Designing a minibinder against a PcfB family protein

The target was a PcfB family protein from Actinomycetota.

Target sequence: MASDYGDEAGGKLLDWMLRIGQEAGAEAMARSARELSERLAGIRGTIAGGRAEEVAADGAPTYAKLSLEELSGLPEYATIKEVVSDKLRAASVEHHIIPGEGRDWLLFKVEDAPEVDEAFRQLEQETGKAADRARERLSEIAERRQAPERLAERAERAREASRAHSQGIGRDRGPRHIEGPER

Starting binder sequence: MSVRERAEIARRLIREEGLDPHVVYAVMGDSEELYERFAEELRRAGYEDLERSLRRFLEAIRRR

All structures and binding outcomes here came from prediction, and none was measured.

Trial 1 made the binder changes L13→F, D20→E and V23→T, and the result was a far poorer predicted binder than the starting design, the first incumbent. L13, in helix 1, had rested against the target's H96 and I98, the loop residue D20 against target A60, and V23, in helix 2, against target V55 and Y63. The variant could not be placed reliably on the target, and no single change could be blamed.

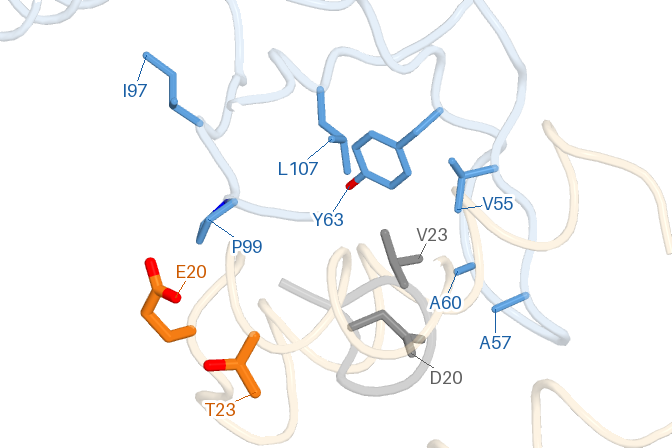
V23→T and D20→E overlaid on the earlier pose near target V55, A60 and Y63, with old side chains gray, new ones orange and target residues blue. The close-ups each come from a single predicted structure, whose polar contacts are dashed; the description keeps to bonds found in a majority of the models.

Trial 2 changed only M1→E and was expected to be a much weaker binder. The N-terminal methionine had lain against the target's P99, and with glutamate the prediction found no dependable complex. A charged side chain is presumably a poor partner for the nonpolar proline ring.

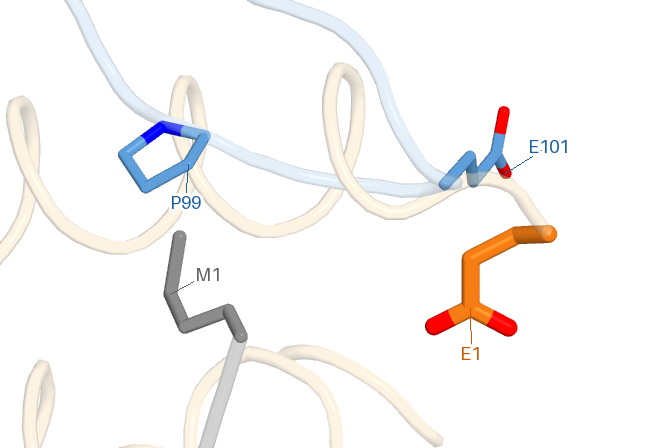
M1→E overlaid on the earlier pose, with target P99 and E101.

In trial 3, L19→K was far inferior by the score. This leucine, in the loop after helix 1, had packed against the target's Y63 and H96. Lysine left the binding arrangement uncertain, perhaps because a flexible, charged chain fits those rings less well than a compact hydrocarbon.

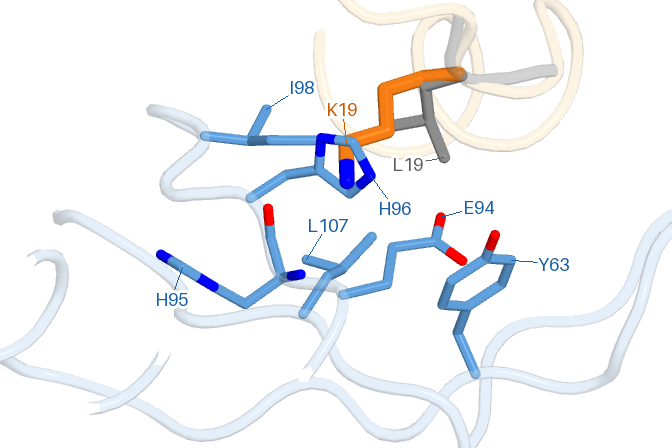
L19→K overlaid on the earlier pose, with target Y63, H96 and I98.

Trial 4 combined M1→Q, V27→Y and M28→V, giving a much poorer predicted binder. In helix 2, V27 had nestled among the target's V55, I98, W105 and L107, while M28 touched target I98 and P99. No trustworthy pose emerged. Tyrosine may have crowded the valine's site, although the methionine near target P99 at position 1 had also been replaced.

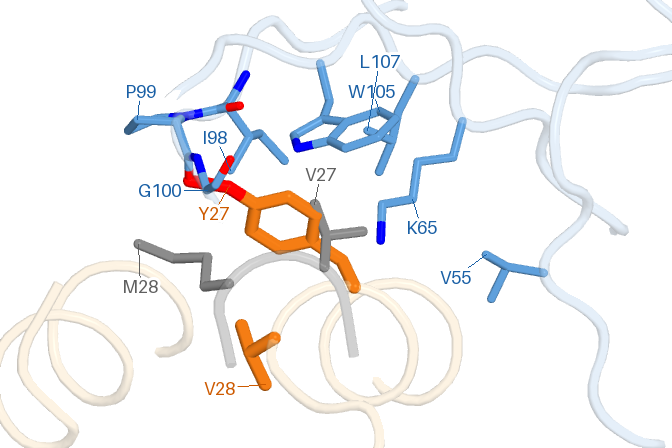
V27→Y and M28→V, with target V55, I98, P99, W105 and L107.

Trial 5 introduced D20→S, Y35→Q and F38→L, and predicted binding fell sharply. Only D20 had made a steady contact, with the target's A60; the other residues belonged to helix 3. The variant's placement was unresolved. Removing both aromatic rings might have disturbed the binder's own packing, but the contacts did not establish a cause.

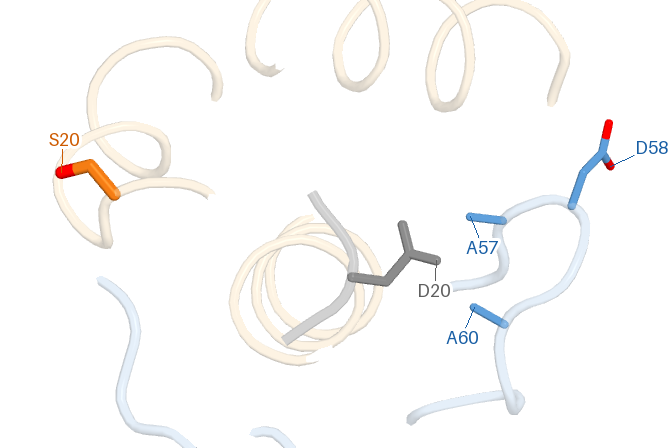
D20→S overlaid on the earlier pose, with target A57, D58 and A60.

D20→M, alone in trial 6, was expected to make a far weaker binder. Aspartate had sat beside the target's A60, and methionine yielded no convincing pose. A short polar residue just before a helix often helps cap it, and a long nonpolar one may have been unable to serve that role.

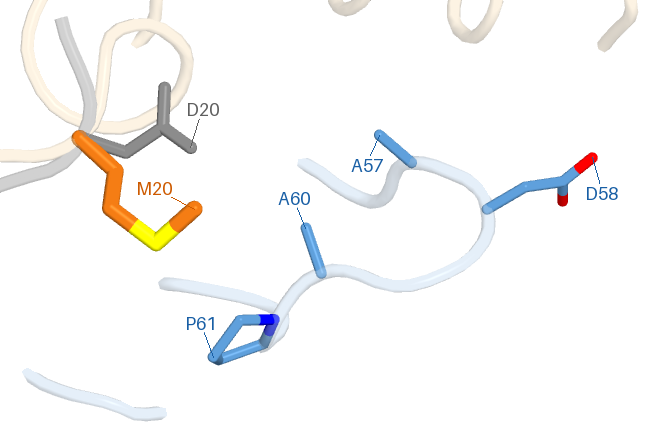
D20→M, with target A57, D58, A60 and P61.

Trial 7 tested L13→F by itself and was heavily inferior by the score. Where leucine had fitted against the target's H96 and I98, phenylalanine gave no reliable arrangement. Both are hydrophobic, so the site probably depended on leucine's size and shape. This change could have been enough to account for trial 1.

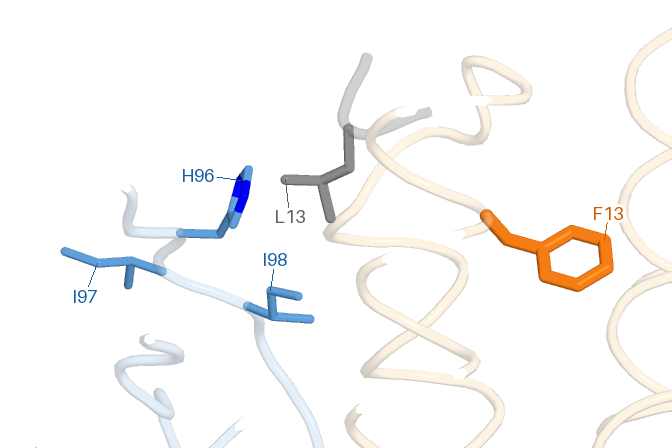
L13→F overlaid on the earlier pose, with target H96, I97 and I98.

With L19→M, trial 8 also produced a far poorer predicted binder. Methionine is nonpolar and close to leucine in volume, yet the packing against the target's Y63 and H96 gave way to an uncertain complex. Together with trial 3, this suggested that leucine's branched shape mattered as well as its lack of charge.

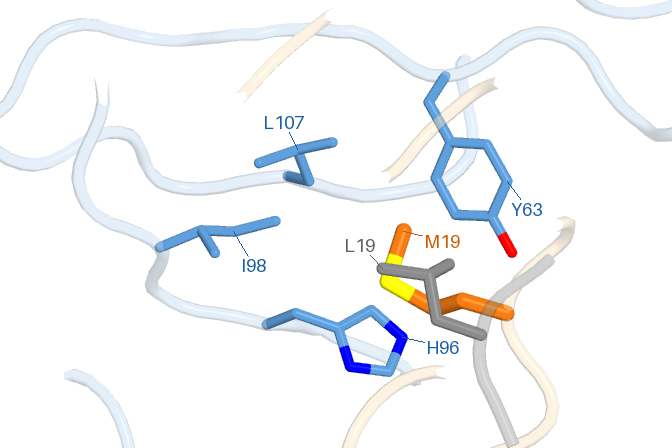
L19→M, with target Y63, H96, I98 and L107.

Trial 9 made V27→A, M28→L and I61→L, and was expected to be a weaker binder. A27 still touched the target's L107 and formed a backbone hydrogen bond to target K65, but lost target V55, I98 and W105. L28 kept target I98 and lost P99. Position 61, in helix 4, had no steady contact either way. The new bond apparently did not repay the lost nonpolar packing.

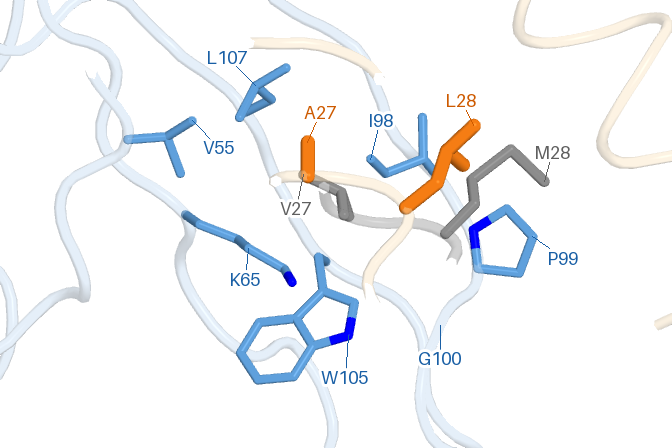
V27→A and M28→L, with target V55, K65, I98, P99, W105 and L107.

Trial 10 changed F38→L alone and gave a better predicted binder, which became the incumbent. Neither residue steadily touched the target, so direct contacts did not explain the gain. The smaller side chain may have adjusted how helix 3 packed within the binder. The loss in trial 5 evidently required one or both of the accompanying changes.

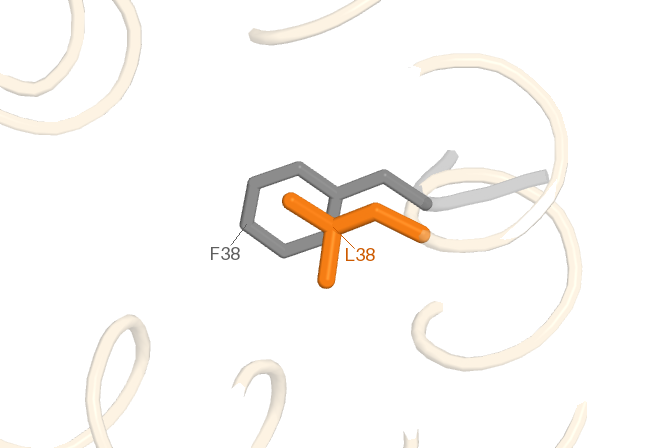
F38→L, with no target residue close enough to be drawn.

Trial 11 added V27→A, M28→L and D30→E to this incumbent and was far inferior by the score. Again A27 made a backbone hydrogen bond to the target's K65 and kept target L107 while losing I98 and W105, and L28 lost target P99. In the loop after helix 2, D30 had leaned on target E101; E30 did too, and bonded to its backbone. The thinner packing shared with trial 9 was the likeliest cause.

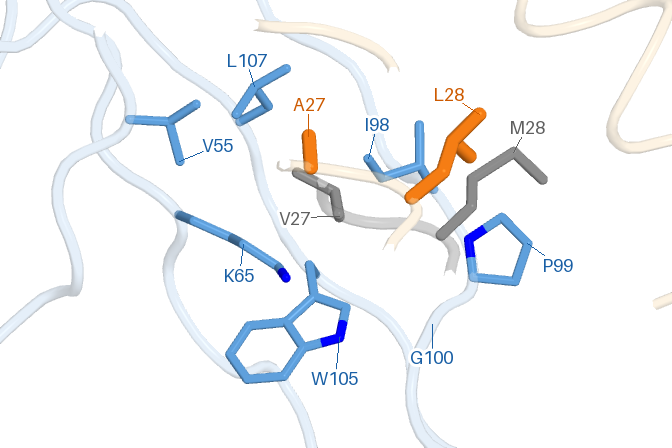
V27→A and M28→L, with target K65, I98, P99, W105 and L107.

The changes in trial 12 were L13→K, L19→I and D20→E, and the variant was expected to be a much weaker binder. K13 still reached the target's I98, but brought a charge to that nonpolar contact. I19 kept target H96 and lost Y63, while E20, like D20, only grazed the surface. Binder H22 picked up target A56 and A57, and binder V23 gained target L107, apparently without making up for the replaced leucines.

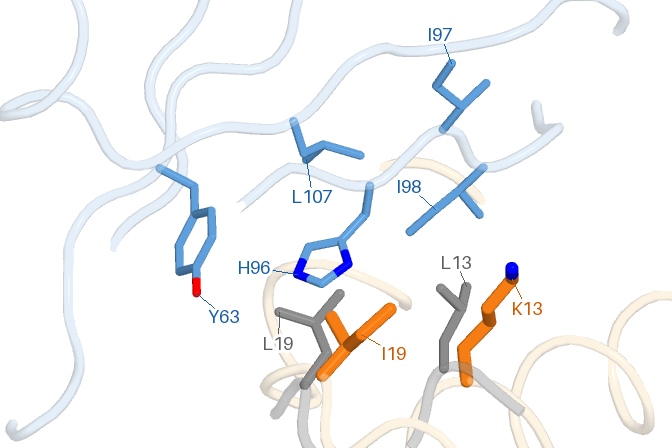
L19→I and L13→K, with target Y63, H96, I98 and L107.

Trial 13 brought together L19→Q, D20→S and D30→H, yielding a far poorer predicted binder. The incumbent had used L19 against the target's Y63 and H96 and D30 against target E101, with D20 skimming target A57 and A60. The variant had no well-defined pose. Polar glutamine was a plausible culprit, given the earlier sensitivity of position 19, though it was not isolated.

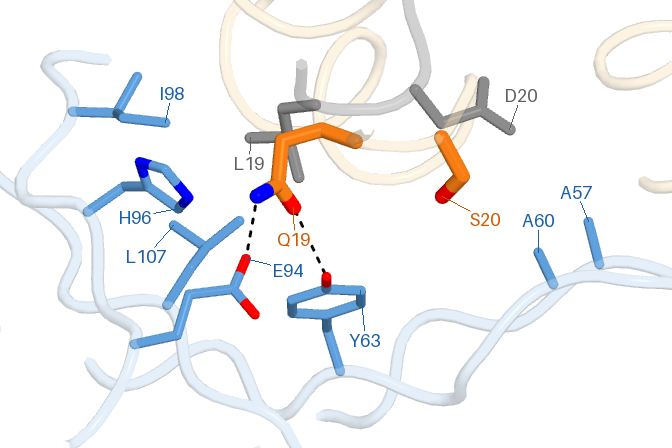
L19→Q and D20→S, with target A57, A60, Y63 and H96.

Trial 14 made D20→S, D30→E and I61→R, was expected to be a much stronger binder, and became the incumbent. S20 brushed the target's A57 and A60 as aspartate had, and R61 made no steady contact. E30 formed a backbone hydrogen bond with target E101, although their negative charges lay close together. Elsewhere, binder R6 gained hydrogen bonds to the backbone of target P99 and G100, and target L107 exchanged binder V27 for V23.

The added bonds may have anchored the binder, but no individual change could be credited. D20→S and D30→E had each appeared in poorer variants, a reminder that a combination's outcome need not describe its parts.

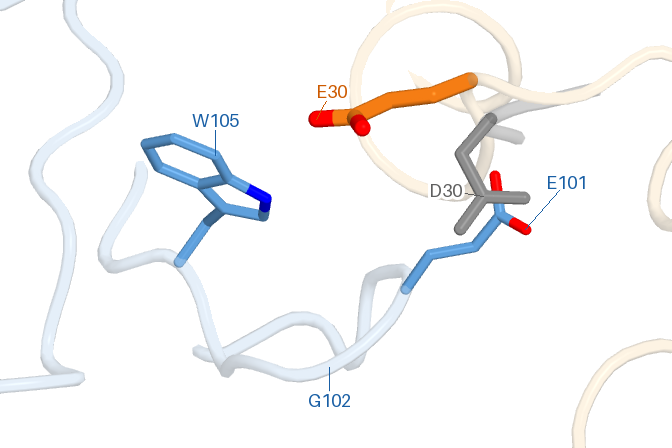
D30→E, with target E101, G102 and W105.

In trial 15, L19→F, M28→R and E30→M were together far inferior by the score. L19 had packed on the target's Y63 and H96, M28 had lightly touched the target from I98 to E101, and E30 had bonded to target E101. No credible complex was predicted. Removing the neighboring like charges did not rescue the variant, and phenylalanine may have been another poor fit at position 19.

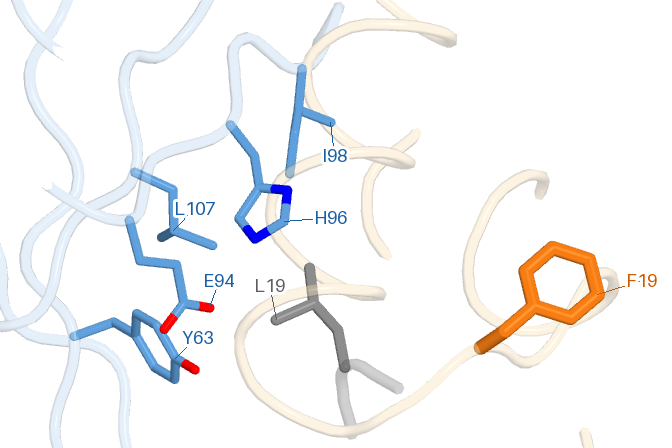
L19→F overlaid on the earlier pose, with target Y63, H96, I98 and L107.

Trial 16 made L13→A, E30→Y and S31→N, and expected binding was much weaker. A13 lost the target's H96 and scarcely reached target I98. E30 and S31 had both hydrogen-bonded to target E101, whereas neither replacement held a steady contact. Binder R6 also lost its backbone bonds, and binder E17 left target H96. New packing by binder L19, H22 and V27, on target I98, A57 and L107 respectively, seemingly could not compensate.

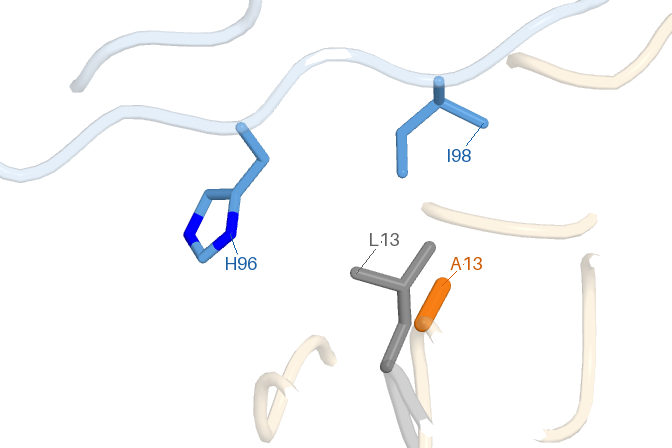
L13→A, with target H96 and I98.

Trial 17 combined R6→K, E17→P and E30→N and was a much poorer predicted binder. R6 had bonded to the backbone of the target's P99 and G100, E17 had rested on target H96, and E30 had bonded to target E101. The new pose was unreliable. Lysine lacks arginine's broad hydrogen-bonding group, and proline could have distorted the end of helix 1, but their effects were not separated.

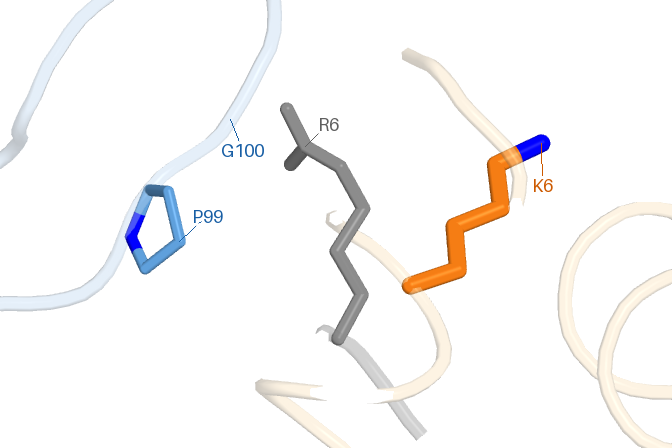
R6→K, with target P99 and G100.

The best design was therefore that of trial 14, carrying D20→S, D30→E, F38→L and I61→R. It was expected to be a far stronger binder than the start, and its interface was predicted with confidence.

Final binder sequence: MSVRERAEIARRLIREEGLSPHVVYAVMGESEELYERLAEELRRAGYEDLERSLRRFLEARRRR

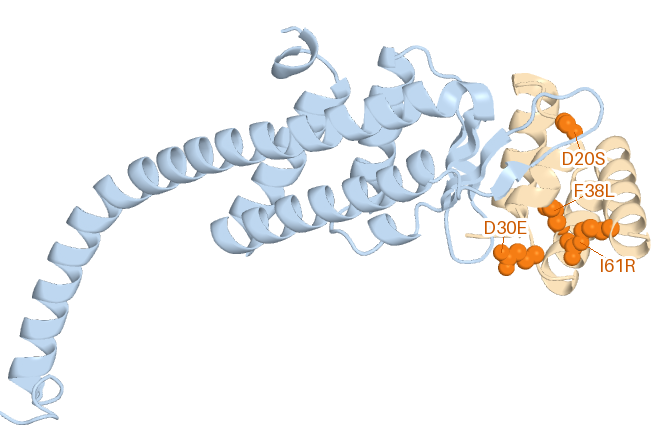
The final complex, with the target pale blue, the binder pale orange and side chains that differ from the start as orange spheres.

The predictions favored closely fitted nonpolar side chains over the target's strands. On the binder, that meant L13 against target H96 and I98, L19 against target Y63 and H96, V23 against target V55, Y63 and L107, and V27 against target I98 and W105. Binder M1 and I9 covered target P99, with M28 nearby, and binder E17 rested on target H96.

Along the target's P99 to E101 stretch, the favored design added hydrogen bonds: binder R6 to the backbone of P99 and G100, and binder E30 and S31 to E101, against which binder L34 also packed. Short polar residues suited binder position 20, and leucine was preferred to phenylalanine at position 38, away from the interface.

The predictions argued against glutamate at binder position 1, methionine at 20, and replacing either L13 or L19, even with the other hydrophobic residues tried. Enlarging or shrinking V27, or replacing M28, was also disfavored, though only in combination with other changes.